Substitutions in a nanobody against Pcc1

The starting design is a 113-residue nanobody that sits against the helices and a neighboring loop of Pcc1, a transcription factor from Saccharomycetales.

Target: MATSLPYTLNLSIPFESARQAEIACKTLSPDPILKVNELNVKYSHDSNTLTCAFSGVSDRVIRVAVSNVIDNIKTIIECMDEFDGKEDELFQ

Starting design: QVQLVESGGGLVQPGRSLRLSCAASGYSGPFIRMAWYRQAPGKQRELVASIFSNGNTDYADSVKGRFTISRDNGKNTVYLQMNSLKPEDTAVYYCNVIYLDYWGQGTQVTVSS

Predicted structure:
């Protein structure tokens, strides 16, 4: 029986370009086979915006997940800033 | 051109440990997210563990507590420490740089009594 995930949150992050949002989305999207009865995070991109959709069993689970995803997004942004203008060469 | 070389596989008894290594070359930028996948005969390749450059890790439930992914600082090397191995862990293990769809030959891990 699938467990209900009643707590939700969406996080939207604008990037400098649609290409950056796409790279971020694809970098974040692979997910190990997890017990989805506690947390689900779905990544999508549209234009220059990355959207992260969280569903979880509690506010605490959501807060932890958001913190972790923000840390990962920060790392992605730092990489893109370091290689400014070279995303196509690096992320073929 | 990015090249990935996996090593460290072998035949071991249940309950034993193996340490896999993956060396990536031909790419001088940072690897944002690196991962280990595995594929058993007749099954789809599955993500086992991943690690971001900030150190954050993710694991499949079937390996949590037994496997540990790690990477060298500033190097294009990722490791998978596999403890308490089970016959169900038998597979070819592949490393991968997430987003960069490059795959090596893999390394065979066989767990059998």
């Amino acid at each position: 029986m699938a467990t209900s995930l009643p707590y939700t949150l969406n996080l939207s992050i604008p990037f400098e370009s649609a290409r950056q949002a796409e790279i971020a989305c694809k970098t974040l999207s692979p997910d190990p086979i997890l017990k989805v009865n506690e947390l689900n995070v779905k990544y999508s991109h549209d234009s220059n915006t990355l959207t992260c959709a969280f569903s979880g069993v509690s506010d605490r689970v959501i807060r932890v997940a958001v913190s972790n995803v923000i840390d990962n997004i920060k790392t992605i942004i730092e990489c893109m800033d370091e290689f400014d203008g070279k995303e196509d060469e690096l992320f073929q | 051109q990015v090249q990935l070389v996996e090593s460290g596989g072998g035949l071991v008894q249940p309950g034993r440990s193996l340490r896999l290594s993956c060396a990536a070359s031909g790419y001088s930028g940072p690897f944002i997210r690196m991962a280990w996948y595995r594929q058993a005969p007749g099954k789809q390749r599955e993500l086992v563990a991943s690690i971001f450059s900030n150190g954050n890790t993710d694991y499949a439930d079937s390996v949590k507590g037994r496997f540990t992914i790690s990477r060298d600082n500033g190097k294009n090397t990722v490791y998978l420490q596999m403890n308490s191995l089970k016959p169900e862990d038998t597979a070819v293990y592949y490393c991968n740089v997430i987003y960069l769809d490059y795959w090596g030959q893999g390394t065979q891990v066989t767990v059998s009594s």

Numbering is sequential along each chain, not an antibody scheme. In the binder's CDR1, Ile32 rests on the target helices and Arg33 hydrogen-bonds to target backbone. CDR2 covers the area around target Asn72, and CDR3 reaches target Ile23 and Phe91.

Computation supplies every structure and every verdict on binding here, and nothing is measured. Each round modifies the best design so far, called the reference, and all substitutions are in the binder.

Round 1 makes F52W, Y99W and Y102K. Phe52 touches target Leu28 and Asn72, Tyr99 hydrogen-bonds to target Arg19 and lies against Ile23, Lys26 and Phe91, and Tyr102 grazes target Gln92. What the trio does to predicted binding is strengthen it, so it becomes the reference. Trp52 now meets target Thr27, Asn72 and Ile76, Trp99 adds target Leu90, and Lys102 has no steady partner. Several hydrogen bonds disappear, including the one to Arg19, so broader aromatic packing may be compensating.

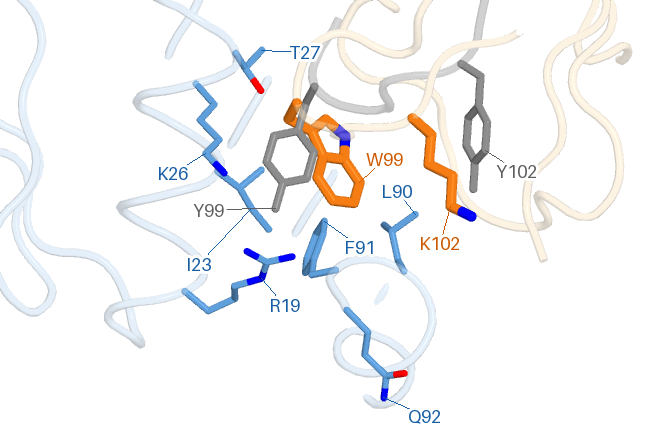
Y99W and Y102K near target Ile23, Phe91 and Gln92, with old side chains gray, new ones orange and target residues blue. Dashes in these pictures mark polar contacts in a single prediction; the text follows the consensus of the predictions, so the two can differ.

Round 2 tries G29Y and I32F. Gly29 skims target Phe83 and Leu90, while Ile32 sits on target Thr27, Ile76 and Cys79. Were the binder to take on both, the predicted result would be a loss of binding. Tyr29 settles on Phe83, and Phe32 reaches further to target Ile23 and Met80. The added contact doesn't explain the loss, though the rings may be too bulky here.

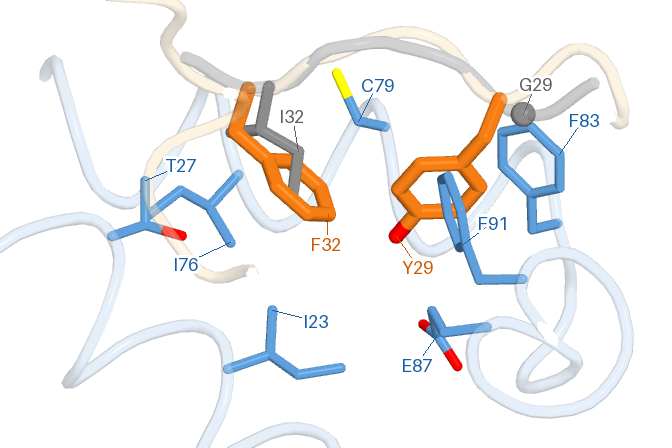
I32F and G29Y near target Ile76, Cys79 and Phe83.

Round 3 examines W52L and W99Y, replacing the tryptophans on target Ile76 and Phe91, respectively. Modelled binding is greatly diminished. No reliable pose emerges, perhaps because both packing surfaces shrink at once.

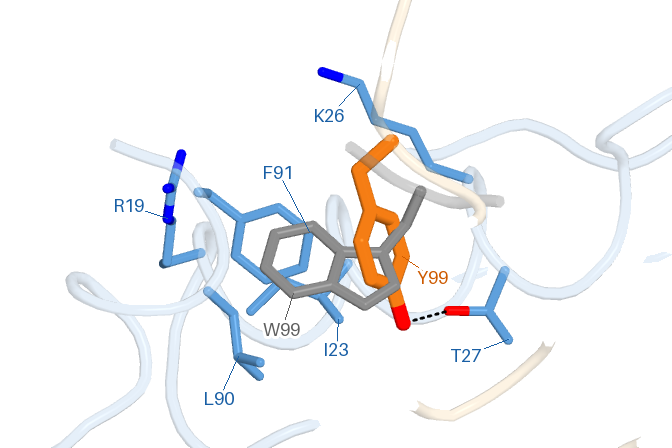
W99Y near target Arg19, Ile23 and Phe91.

Round 4 combines I32G, W52F and I98R. Ile32 and Trp52 share target Thr27 and Ile76, and Ile98 touches target Thr27 and Pro30. What these do to predicted binding is weaken it severely, and the binder cannot be placed with confidence. Stripping away nonpolar surface while putting a charge against a proline could both be costly.

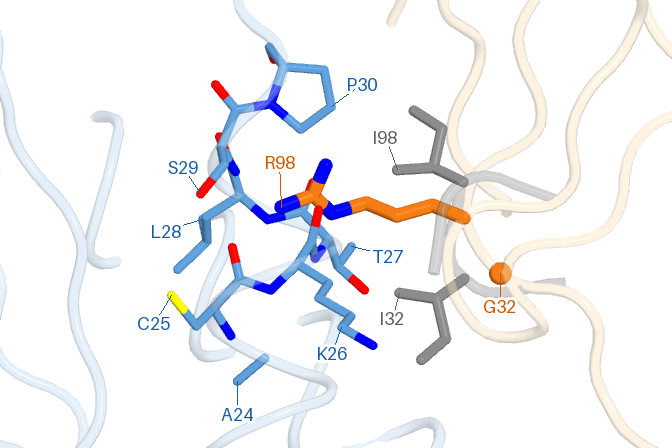
I98R and I32G, overlaid on the earlier pose, near target Lys26, Thr27 and Pro30.

Round 5 brings S28T and I98V. Ser28 brushes target Phe83, and Ile98 lies on target Thr27 and Pro30. With the pair, the expected result is an improvement in binding, and both are carried forward. Val98 keeps the same partners, Thr28 also grazes target Leu90, and binder Tyr27 gains target Phe91. The loops may seat better, but neither substitution can take sole credit.

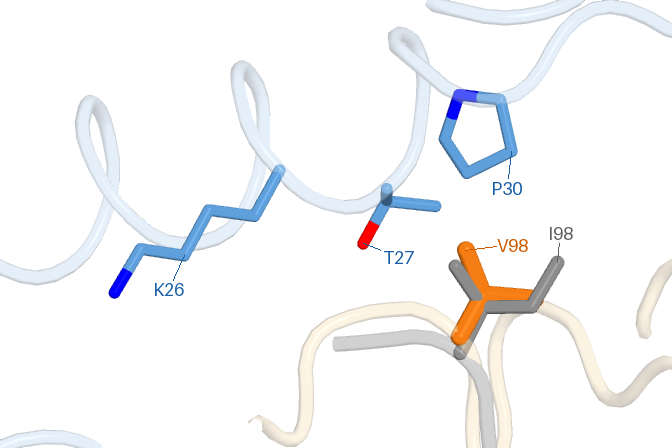
I98V beside target Lys26, Thr27 and Pro30.

Round 6 looks at Y27W, I32L and D58S. Tyr27 touches target Phe91, Ile32 the patch around target Ile76, and Asp58 target Pro32. Computed binding is sharply reduced. Trp27 shifts to target Phe83 and Leu90, and Leu32 keeps its partners. Ser58 and binder Leu47 both lose Pro32, and binder Arg33 drops its hydrogen bond to target Pro30, suggesting a looser hold on the target loop.

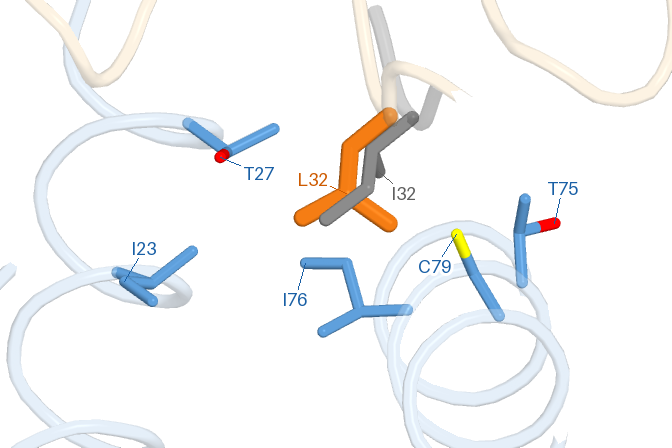
I32L near target Thr27, Ile76 and Cys79.

Round 7 makes Y27F, F31L and V98I. Tyr27 rests on target Phe91, Phe31 just reaches target Cys79, and Val98 meets target Thr27 and Pro30. What this set does to modelled binding is weaken it greatly. Phe27 has no steady contact and binder Leu47 leaves target Asp31, while Leu31 and Ile98 keep their partners. Such modest changes don't readily explain so large a drop.

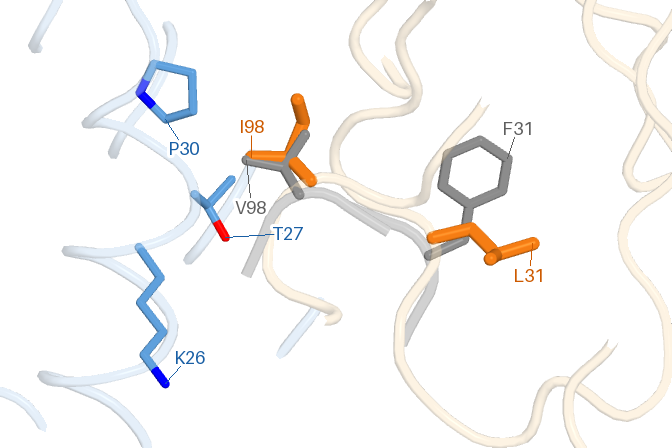
V98I and F31L, with target Lys26, Thr27 and Pro30.

Round 8 pairs I32A with D58N. Ile32 spans target Thr27, Ile76 and Cys79, and Asp58 leans on target Pro32. Were the binder to adopt them, the predicted result would be a large loss of binding. Ala32 no longer reaches Thr27, Asn58 only skims the loop, and binder Trp99 loses target Lys26. Either substitution could be responsible.

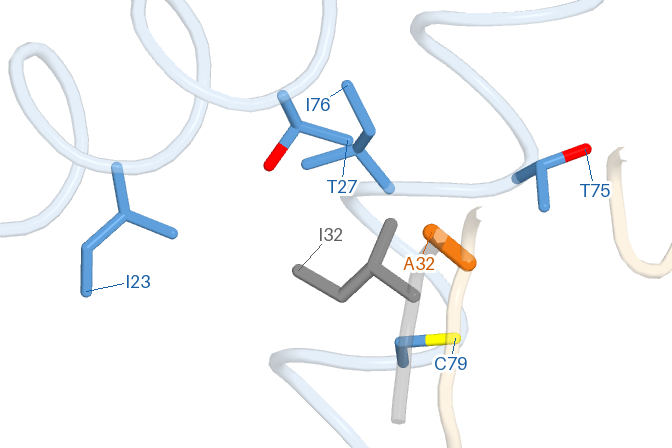
I32A near target Thr27, Ile76 and Cys79.

Round 9 examines P30G, W52L and W99Y. Binder Pro30 touches target Phe83, Trp52 covers target Ile76, and Trp99 stretches from target Arg19 to Phe91. Predicted binding is heavily diminished, with no dependable pose. This echoes round 3, which shares both tryptophan replacements.

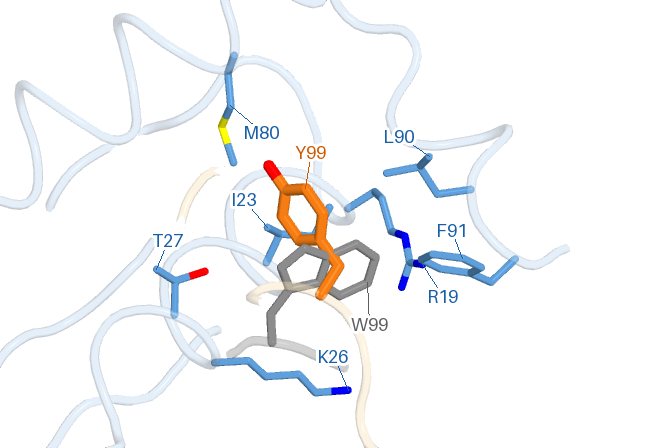
W99Y, overlaid on the earlier pose, near target Ile23, Lys26 and Phe91.

Round 10 tries F31Y and W52F. Phe31 grazes target Cys79, while Trp52 bridges target Thr27, Asn72 and Ile76. Their expected effect is to weaken binding greatly. Tyr31 finds no steady partner, Phe52 keeps only Asn72, and binder Arg33 and Leu47 lose contacts with the target loop. The smaller ring at 52 probably covers too little, though the new hydroxyl at 31 may contribute.

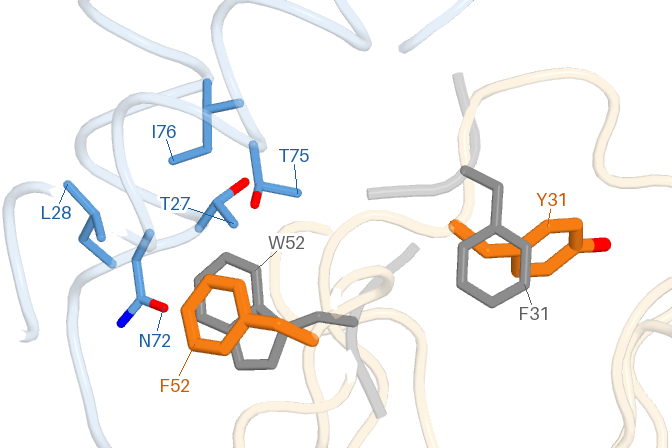
W52F and F31Y, with target Thr27, Asn72 and Ile76.

Round 11 introduces I32L, R33S and L100D. Ile32 sits by target Ile76, Arg33 hydrogen-bonds to the backbone of target Thr27 and Pro30, and Leu100 touches target Phe91. The predicted result is a severe loss of binding, without a trustworthy pose. Serine is probably too short for those bonds, and aspartate is a poor match for a nonpolar ring.

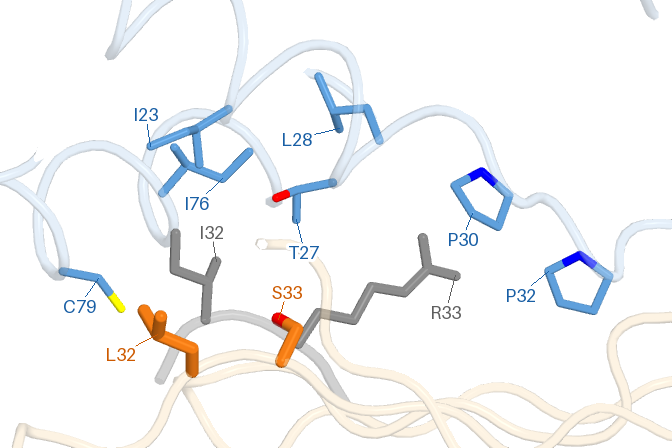
I32L and R33S, overlaid on the earlier pose, near target Thr27, Pro30 and Ile76.

Round 12 examines P30G and W99Y, where binder Pro30 meets target Phe83 and Trp99 lies across target Ile23, Leu90 and Phe91. Modelled binding is diminished. Gly30 hardly reaches Phe83, and Tyr99 hydrogen-bonds to target Arg19 but loses Leu90. Round 9 differs only by W52L and fares much worse, which singles out Trp52 as important in this background.

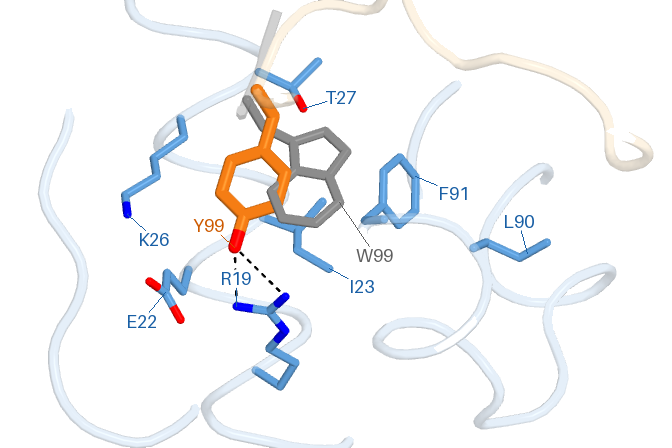
W99Y near target Arg19, Leu90 and Phe91.

Round 13 makes Y27F, G29L and R33M. Tyr27 touches target Phe91, Gly29 skims target Phe83 and Leu90, and Arg33 bonds to target backbone. What they do to predicted binding is weaken it drastically, leaving the pose unresolved. Methionine is long but cannot donate arginine's hydrogen bonds, a plausible cause among several.

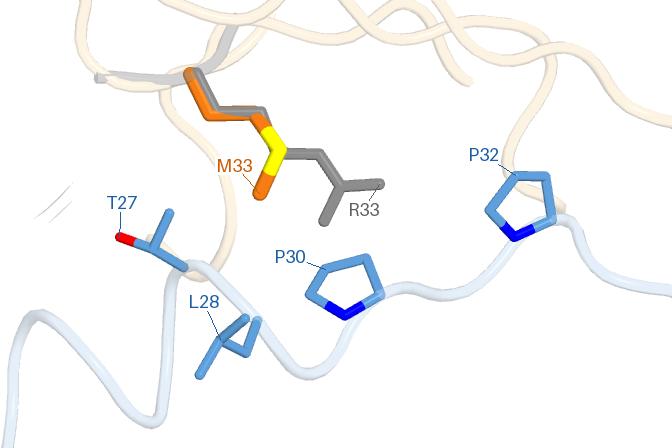
R33M, overlaid on the earlier pose, near target Thr27, Leu28 and Pro30.

Round 14 combines Y27F, P30A and L100F. Tyr27 and Leu100 both touch target Phe91, and binder Pro30 touches target Phe83. Were the binder to take these on, the computed result would be a large loss of binding. Each new residue keeps its partner, and only binder Leu47 slips off target Asp31, so the contacts leave the drop unexplained.

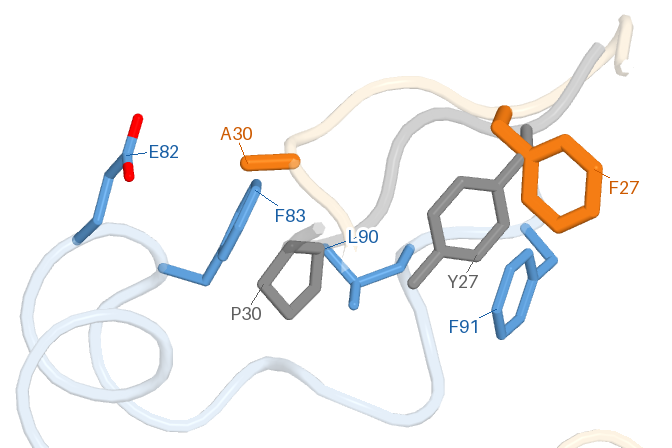
P30A and Y27F, with the old binder overlaid on the new pose, near target Phe83 and Phe91.

Round 15 examines Y27Q, I32A and S53V. Tyr27 rests on target Phe91, Ile32 on target Thr27, Ile76 and Cys79, and Ser53 brushes target Thr75 and Cys79. Predicted binding is enhanced, and this becomes the reference. Gln27 has no steady contact, Ala32 keeps Ile76 and Cys79, and Val53 still touches only lightly. Some contacts elsewhere go, but the binder's N-terminal Gln1 and Val2 now hydrogen-bond to the backbone of target Gln92 and Leu90. Removing the tyrosine may make room for that pairing. I32A also appears in round 8, so its companions evidently matter.

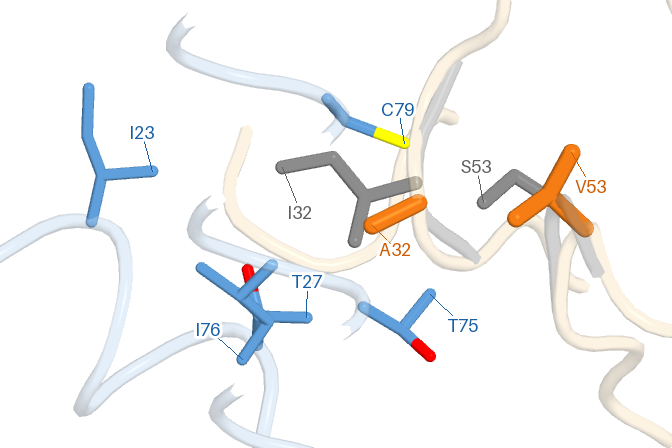
I32A and S53V near target Thr75, Ile76 and Cys79.

Round 16 tries G29K, V97I and W99L. Gly29 grazes target Glu82 and Phe83, and Val97 grazes target Glu87 and Phe91. Trp99 hydrogen-bonds to Glu87 and lies against target Ile23, Lys26, Asp88 and Phe91. What these do to predicted binding is weaken it greatly. Lys29 bonds to the backbone of Glu82, but Ile97 loses touch, Leu99 gives up Lys26, Glu87 and Asp88, and the N-terminal pairing vanishes. Leucine lacks tryptophan's breadth and ring NH, which may be needed to hold the target's tail.

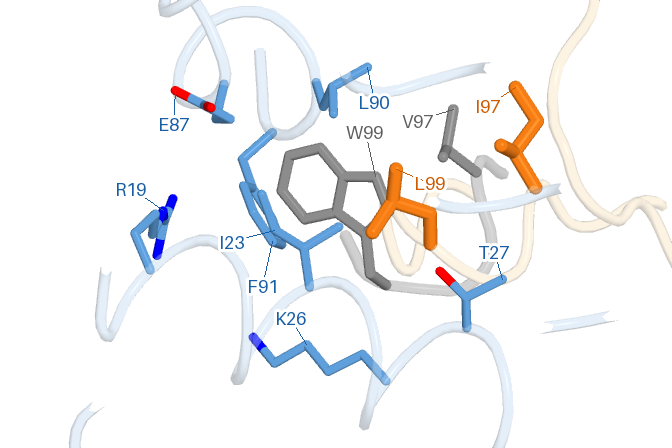
W99L and V97I near target Ile23, Glu87 and Phe91.

The best design overall comes from round 15 and is predicted to bind far better than the start. It carries Y27Q, S28T, I32A, F52W, S53V, I98V, Y99W and Y102K.

Final design: QVQLVESGGGLVQPGRSLRLSCAASGQTGPFARMAWYRQAPGKQRELVASIWVNGNTDYADSVKGRFTISRDNGKNTVYLQMNSLKPEDTAVYYCNVVWLDKWGQGTQVTVSS

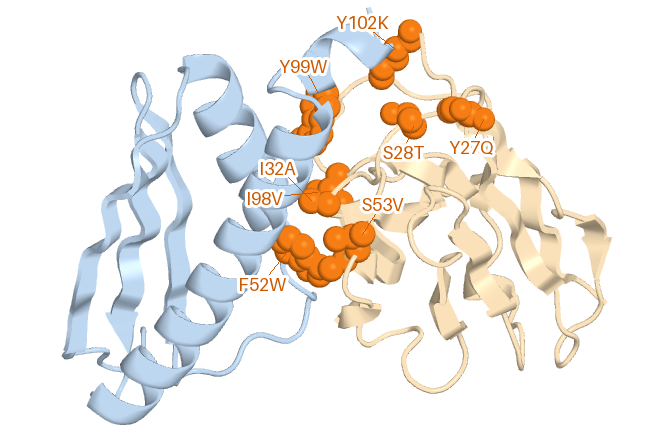
The final complex, with the target pale blue, the binder pale orange and side chains that differ from the start as orange spheres.

For this target, the predictions favor broad aromatic side chains at binder positions 52 and 99: one tryptophan across target Thr27, Asn72 and Ile76, and another spanning target Ile23, Glu87 and Phe91. They also favor Arg33 as a donor to target backbone, with compact Val98 and Asp58 against the loop prolines. The target's C-terminal end takes nonpolar packing from binder Phe31 and Leu100, and its backbone accepts hydrogen bonds from binder Gln1, Val2 and Lys102. Alanine suits position 32 in the company of Gln27 and Val53.

The predictions argue against shrinking either tryptophan, replacing Arg33, putting bulk at 29 or adding charge at 98 or 100. Since every round changes several residues, most of these are tendencies, and the evidence is clearest for Trp52.